Design review: a minibinder for protocadherin gamma-A8-like

The starting design is a 79-residue minibinder with an acidic N-terminal tail and a fold of strands and helices. It has no reliable modelled position on its target, a protocadherin gamma-A8-like sequence from Percomorphaceae that may be a single domain. All structures and binding outcomes here are computed, and none is confirmed by measurement.

Target: MVAEMVPRSADVGYLVTKVVAVDVDSGQNAWLSYKLQKATDRALFEVGLQNGEIRTIRQVTDKDAVKQRLTVVVEDNGQPSRSATVIVNVAVADSFPEVLSEFSDFPHE

Starting design: DDDDDDDDRWIRLYVVFRFGGRVIPIVVQLKVNEGNIDEVIEEVAEALKNVEDISEEQIEKFLRAFLEILERLLKEARQ

Computed backbone of the complex, before any changes:
């Protein structure tokens, strides 16, 4: 499973990852918009409308679920509008040592 | 910490290609310090060649647009 990582110590606005949509048919990628369609916690993340950047919008706490699943929808501005979705998995962790310990066959020195 | 080589960051990109009403997701990793643009471009090109009914011309146009995006992302990430 591929997951993005957010440390619980991260400042608000931490960049989790970026969704980049490229339209093969039209080539008008500047007209695409990105929205958070579903999320484990809708109040924790936002998606930049025009740049697709997924960022935290509040401080992560120890009460937040470790596994966060985001569904990002990409829409064009056509009539009718066409859309596509992508699922981004995010893991909330306390530090890099916690993340590295999940790769138990390669201990950190 | 080493002076020369401690900032080895990767940005994972969820690239979503829309083609003929289809959505083709490709996940790539872009290395901030050195850049691996050529490798990322080749990976995407191979994935696009497996798409039915896409022309070489469309692939080339996509790769040019994607290259510009990658170059901007690297420039921003290094700042």
């Amino acid at each position: 499973m591929v997951a993005e990582m957010v440390p619980r110590s991260a400042d608000v606005g931490y960049l989790v990852t970026k969704v980049v949509a490229v339209d093969v048919d039209s080539g008008q990628n500047a007209w695409l918009s990105y929205k958070l369609q579903k999320a484990t916690d809708r109040a924790l993340f936002e998606v930049g409308l025009q740049n697709g950047e997924i960022r935290t919008i509040r401080q992560v706490t120890d009460k937040d679920a470790v596994k966060q699943r985001l569904t990002v929808v990409v829409e064009d501005n056509g009539q009718p509008s066409r859309s596509a979705t992508v699922i981004v998995n995010v893991a909330v962790a306390d530090s890099f040592p916690e993340v590295l310990s999940e790769f138990s066959d390669f201990p950190h020195e | 910490d080493d002076d020369d080589d401690d900032d080895d960051r990767w940005i994972r990109l969820y690239v979503v290609f829309r083609f003929g009403g289809r959505v083709i997701p490709i996940v790539v990793q872009l290395k901030v310090n050195e850049g691996n643009i050529d490798e990322v471009i080749e990976e995407v090109a191979e994935a696009l060649k497996n798409v039915e009914d896409i022309s070489e011309e469309q692939i080339e146009k996509f790769l040019r647009a994607f290259l510009e995006i990658l170059e901007r992302l690297l420039k921003e990430a290094r700042q």

Changes always refer to binder residues. Each candidate is built from and compared with the working design, the best so far.

Candidate 1. For Gly20Arg, in the loop after the first strand, predicted binding is about unchanged. Arg20 hydrogen-bonds to target Asp25, but through its backbone, which needs no arginine. Gly20 stays.

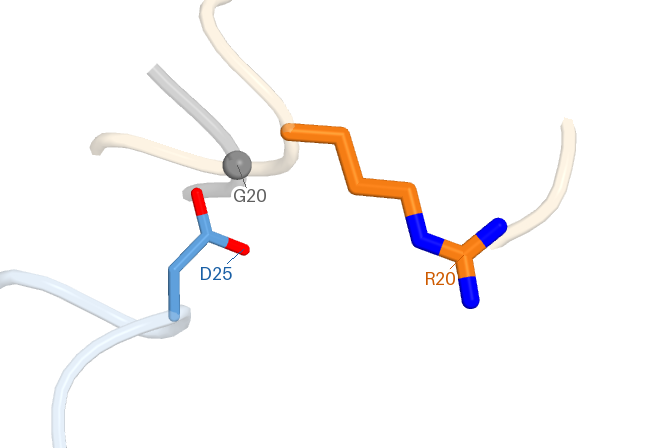
Gly20Arg near target Asp25, with the old side chain gray, the new one orange and target residues blue. Dashes in these pictures mark polar contacts in a single prediction; a bond that most other predictions lack is treated as absent in the text.

Candidate 2. Following Leu73Ala, in the second helix, the target is expected to be bound about as well as before. Neither version docks reliably, so there are no contacts to interpret, and the change is dropped.

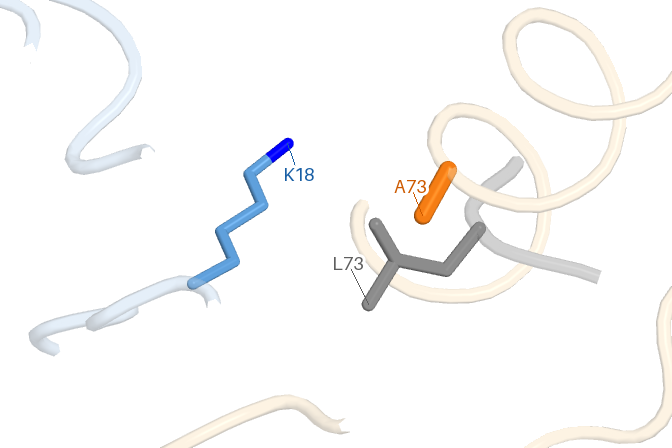
Leu73Ala with target Lys18.

Candidate 3. If Leu73Arg is introduced, binding is predicted to improve. The binder now takes up a defined position, with Arg73 just grazing target Lys18. So faint a contact does not explain the gain, though alanine's lack of effect suggests that more than the removal of leucine is involved. This becomes the working design.

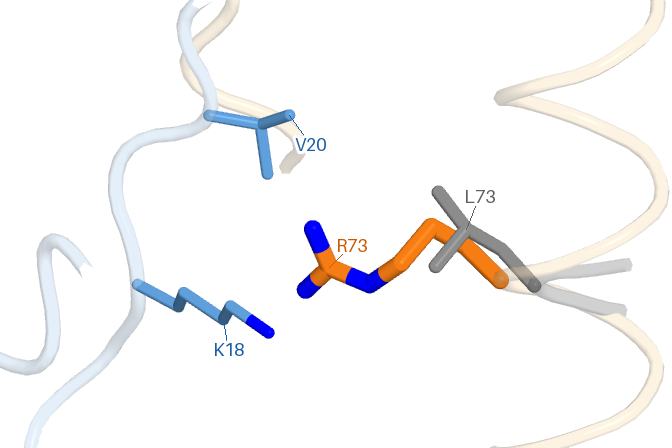
Leu73Arg with target Lys18 and Val20, the old binder overlaid on the new pose.

Candidate 4. The variant with Tyr14Thr, Phe19Leu, Val23Gly and Phe62Val shows far poorer predicted binding. It no longer docks reliably. In the working design, binder Tyr14 on the first strand hydrogen-bonds to target Glu4 and lies against target Val19, Val86 and Val88. Both phenylalanines cover target Val24, and binder Val23 meets target Arg82 to Ala84. Shrinking all four probably removes too much nonpolar surface, and the set is dropped.

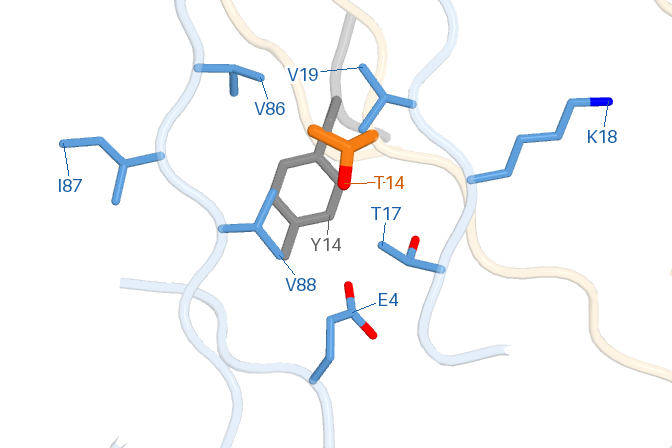
Tyr14Thr with target Glu4, Val19, Val86 and Val88.

Candidate 5. For Asp2Asn, Asp4Ala, Arg12Asn and Val16Leu together, predicted binding is greatly improved. The two tail positions make no lasting contact before or after. On the first strand, Asn12 replaces a salt bridge to target Glu4 with a hydrogen bond, and its backbone bonds to target Thr17. Leu16 keeps the backbone pairing with target Val20 and Val22, while its longer side chain trades target Val74 for Val19 and Val86. The binder also shifts, bringing its Arg9 onto target Tyr14 and Leu15. No change can be credited alone, and all four are kept.

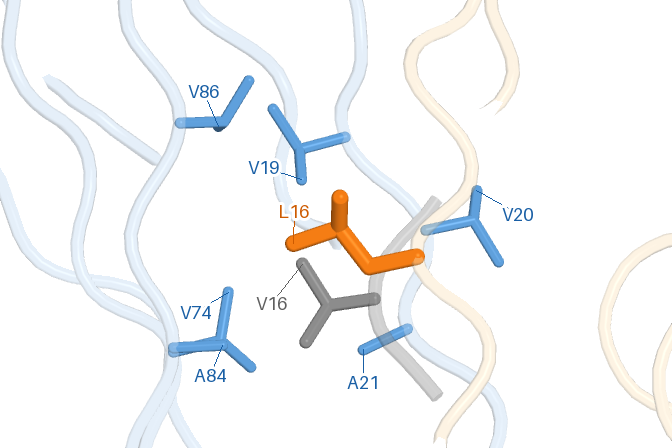
Val16Leu with target Val19, Ala21, Val74 and Val86.

Candidate 6. Following Leu13Phe, Phe17Tyr and Gln29Ile, the target is expected to be bound far worse. No dependable pose remains. Binder Leu13 had rested on target Lys18 and Val20, and binder Phe17 on target Val22, while position 29 had no stable contact. A bulky ring or an added hydroxyl may fit poorly at these first-strand sites. None is kept.

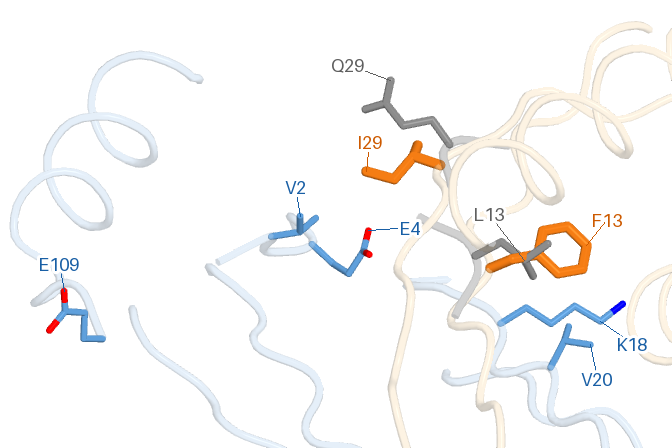
Leu13Phe and Gln29Ile with target Glu4, Lys18 and Val20.

Candidate 7. If Phe62Met is introduced, binding is predicted to improve. This second-helix position touches target Val24 either way, but flexible methionine may let its neighbours settle more closely. Binder Phe19 regains contact with that valine, and binder Arg18 gains a backbone bond to target Asp25 while losing its salt bridge to target Asp23. Met62 joins the working design.

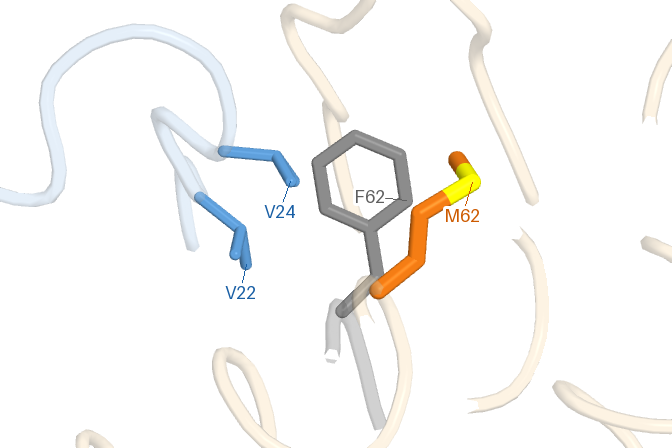
Phe62Met with target Val22 and Val24.

Candidate 8. The variant with Leu13Ala, Tyr14Arg, Arg18Asn and Ile69Leu shows poorer predicted binding. Arg14 forms a salt bridge to target Glu4 but gives up the ring's packing on target Val19 and Val86. Ala13 and Leu69 only brush surfaces their predecessors covered, and Asn18 loses the backbone bond to target Asp25. The new ion pair apparently cannot offset the looser fit, and the set is dropped.

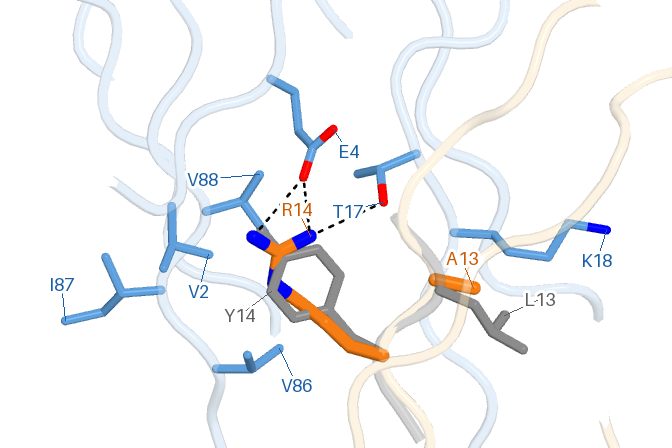
Tyr14Arg and Leu13Ala with target Glu4, Thr17, Lys18 and Val86.

Candidate 9. For Gly21Ala, in the loop between the strands, predicted binding is essentially level. Binder positions 21 and 18 lose their backbone bonds to target Asp25, while binder Leu16 recovers contact with target Ala21. The Asp25 bonds may therefore count for little. Gly21 stays.

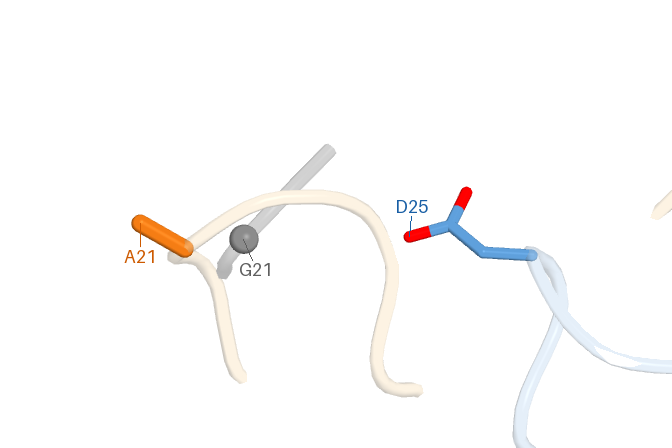
Gly21Ala with target Asp25.

Candidate 10. Following Leu13Met, the target is expected to be bound about equally well. Methionine covers target Lys18 and Val20 as leucine does, suggesting that either flexible aliphatic chain will serve. Leu13 stays.

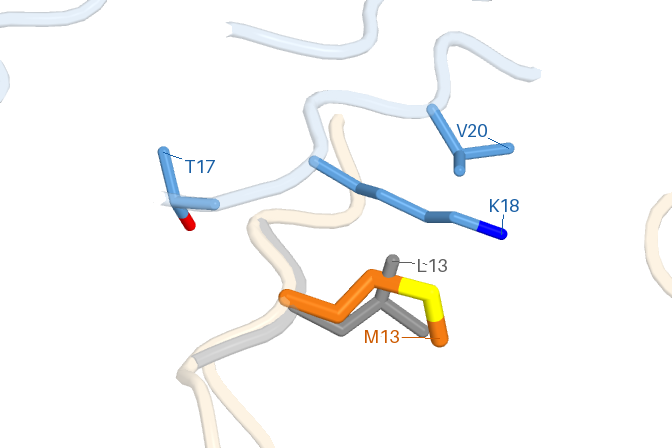
Leu13Met with target Thr17, Lys18 and Val20.

Candidate 11. If Phe19Tyr is introduced, binding is predicted to stay about the same. The ring still lies on target Val24 at the end of the binder's first strand, and the hydroxyl finds no target partner. The change is not adopted.

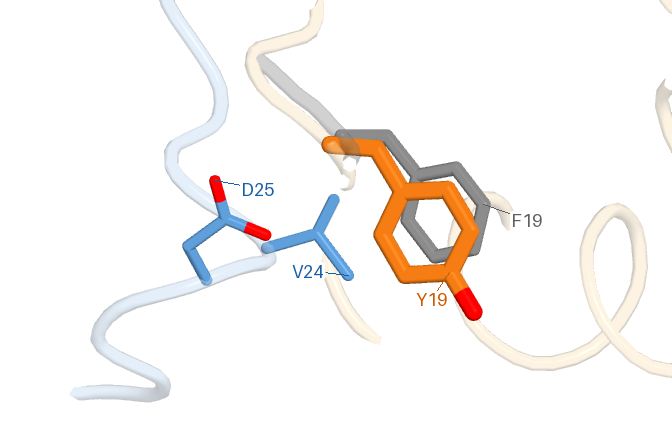
Phe19Tyr with target Val24 and Asp25.

Candidate 12. The variant with Asn12Tyr, Val15Phe, Phe19Asn and Gly20Tyr shows much poorer predicted binding. Its placement on the target becomes unreliable. Rings replace the asparagine bonded to target Glu4, a valine skimming target Val20 and Val22, and the loop glycine beside target Asp25. Polar Asn19 is also a poor match for target Val24. Any of these could contribute, and all are discarded.

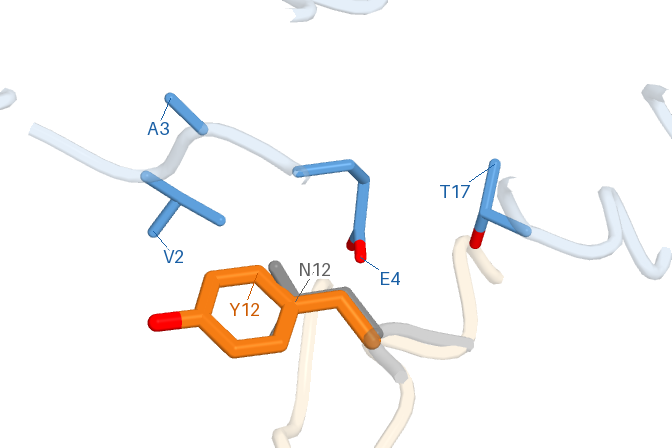
Asn12Tyr with target Val2, Glu4 and Thr17.

Candidate 13. For Ile11Asp, Val15Phe and Phe66Ile together, predicted binding is greatly weakened. Phe15 packs against target Val20, but charged Asp11 abandons target Leu15 and Thr17, and the smaller Ile66 on the second helix leaves target Val20 and Val22. Binder Arg9 also loses its hold. The lost packing probably outweighs the gain, and the set is dropped.

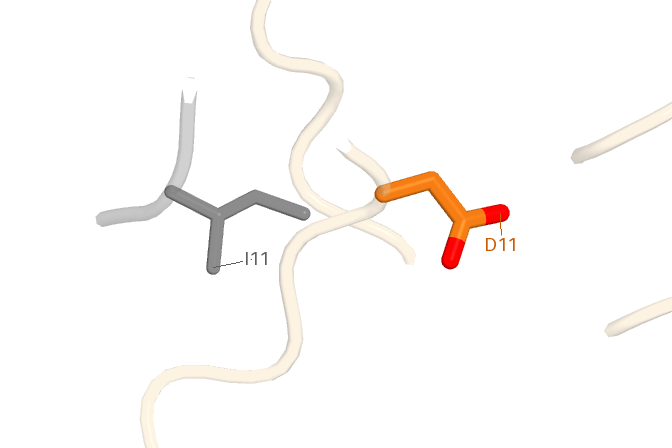
Ile11Asp, the old binder overlaid on the new pose, with no target residue near enough to draw.

Candidate 14. Following Asn12Leu, Leu16Phe and Ile69Pro, the target is expected to be bound far worse. The model finds no trustworthy pose. Leu12 has no side-chain group to bond with target Glu4, Phe16 may crowd target Val19 and Val86, and proline is likely to distort the helix where Ile69 met target Val22 and Asn29. None is kept.

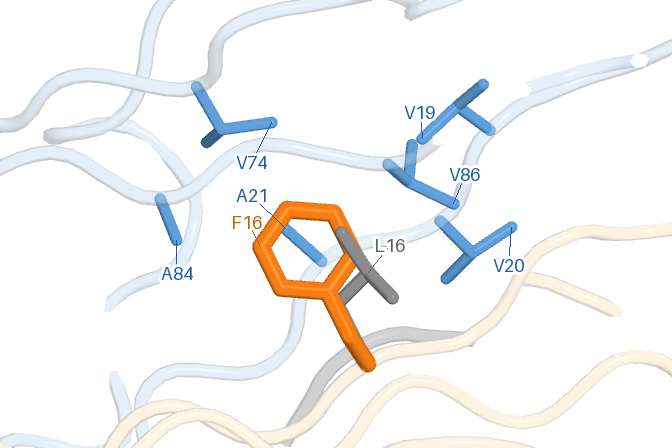
Leu16Phe with target Val19, Ala21, Val74 and Val86.

Candidate 15. If Asn12Trp, Arg18Ile, Leu30Tyr and Ile69Tyr are introduced, binding is predicted to weaken. Trp12 still packs on target Glu4, but binder positions 12 and 14 lose their side-chain bonds to it. Ile18 removes a like-charge approach to target Arg82, along with bonds to target Asp25 and Ser83. Tyr30 loses a faint touch on target Lys18, and Tyr69 moves from target Val22 and Asn29 to Val20. The thinner polar network may explain the decline, and the set is dropped.

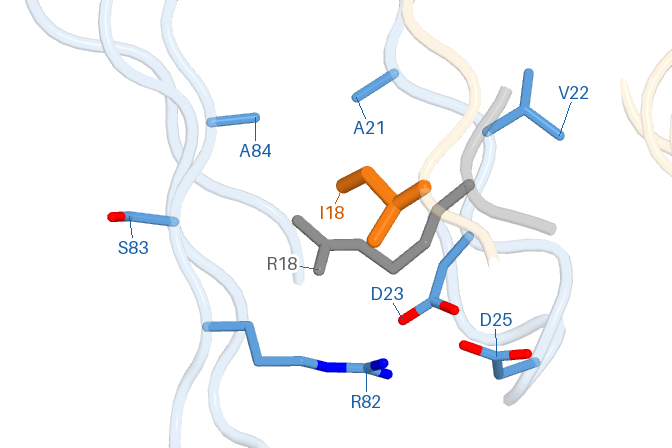
Arg18Ile with target Asp23, Asp25, Arg82 and Ser83.

Candidate 16. The Asp6Tyr variant shows essentially unchanged predicted binding. This tail aspartate only grazes target Tyr14, and its replacement makes no lasting contact, so the position seems peripheral. Asp6 stays.

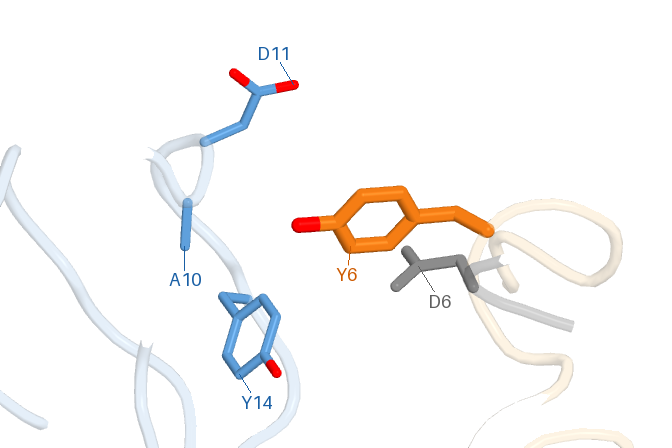
Asp6Tyr with target Ala10, Asp11 and Tyr14.

Candidate 17. For Phe19Leu, Leu30Gln and Phe66Leu together, predicted binding is improved. Leu19 keeps the contact with target Val24, and Leu66 those with target Val20 and Val22, so neither site seems to need a ring. On the second strand, Gln30 turns a marginal touch on target Lys18 into a hydrogen bond. Binder Arg73 also gains a bond to the backbone of target Val19. Their separate contributions are unknown, and all three are kept.

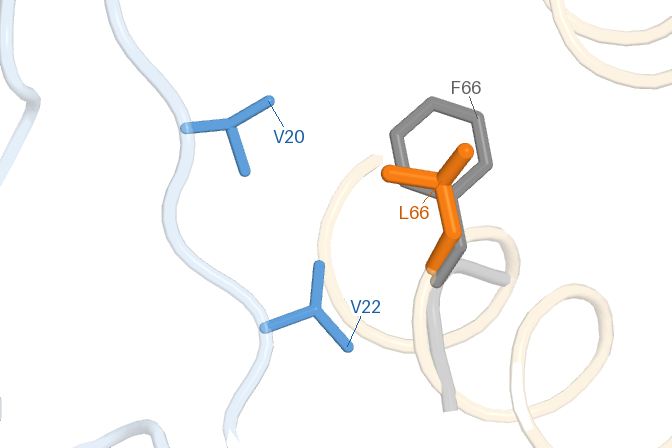
Phe66Leu with target Val20 and Val22.

Candidate 18. Following Leu16Ala, Ile69Arg and Arg73Leu, the target is expected to be bound far worse. Ala16 retains backbone pairing but no longer reaches target Val86, while Arg69 keeps isoleucine's partners. Leu73 still touches target Val20 but cannot make arginine's hydrogen bonds to target Val19, Tyr34 and Asn51. The binder shifts and its Arg9 disengages. The result agrees with the earlier preference for Arg73, without isolating it, and the set is dropped.

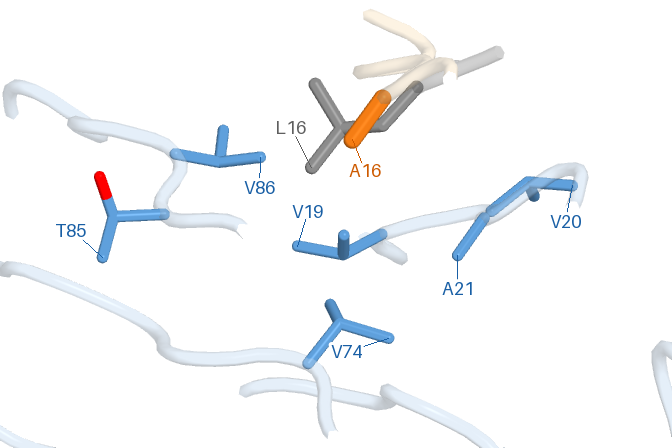
Leu16Ala with target Val19, Val20, Ala21 and Val86.

The best design overall is candidate 17, with a confidently modelled interface and far better predicted binding than the start. It carries Asp2Asn, Asp4Ala, Arg12Asn, Val16Leu, Phe19Leu, Leu30Gln, Phe62Met, Phe66Leu and Leu73Arg.

Final design: DNDADDDDRWINLYVLFRLGGRVIPIVVQQKVNEGNIDEVIEEVAEALKNVEDISEEQIEKMLRALLEILERRLKEARQ

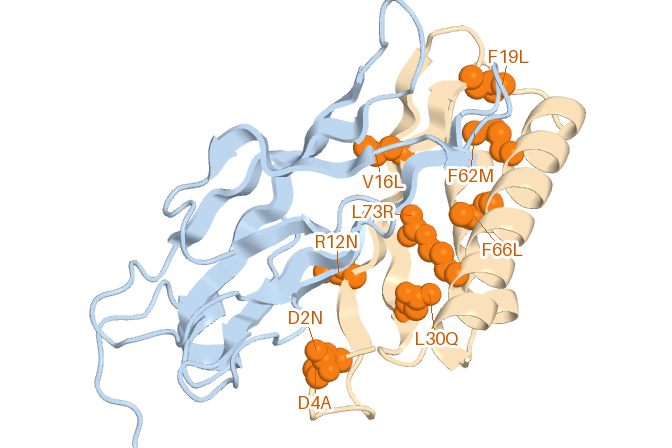
The final complex, with the target pale blue, the binder pale orange and side chains that differ from the start as orange spheres.

The predictions favor a binder strand that pairs, through the backbone of positions 14, 16 and 18, with target Lys18 to Asp25. Along it, they favor tyrosine at binder position 14, bridging target Glu4 and a patch of valines, and leucine at 16, reaching target Val86. Target Val20, Val22 and Val24 suit nonpolar cover, supplied by binder Leu13, Phe17, Leu19, Met62, Leu66 and Ile69.

Around that core, the favored side chains make hydrogen bonds: binder Arg73 to target Val19, Tyr34 and Asn51, binder Asn12 to target Glu4, binder Gln30 to target Lys18, and binder Arg9 to target Tyr14 and Leu15. Only Arg73 and Met62 show predicted gains as single changes, while those at binder positions 6, 20 and 21 make little difference.

The predictions argue against stripping side-chain bulk from binder positions 13, 14 and 16, adding rings at 12, 13 or 16, placing a charge at 11 and putting proline in the second helix. Each of these cautions is an inference from changes made in groups.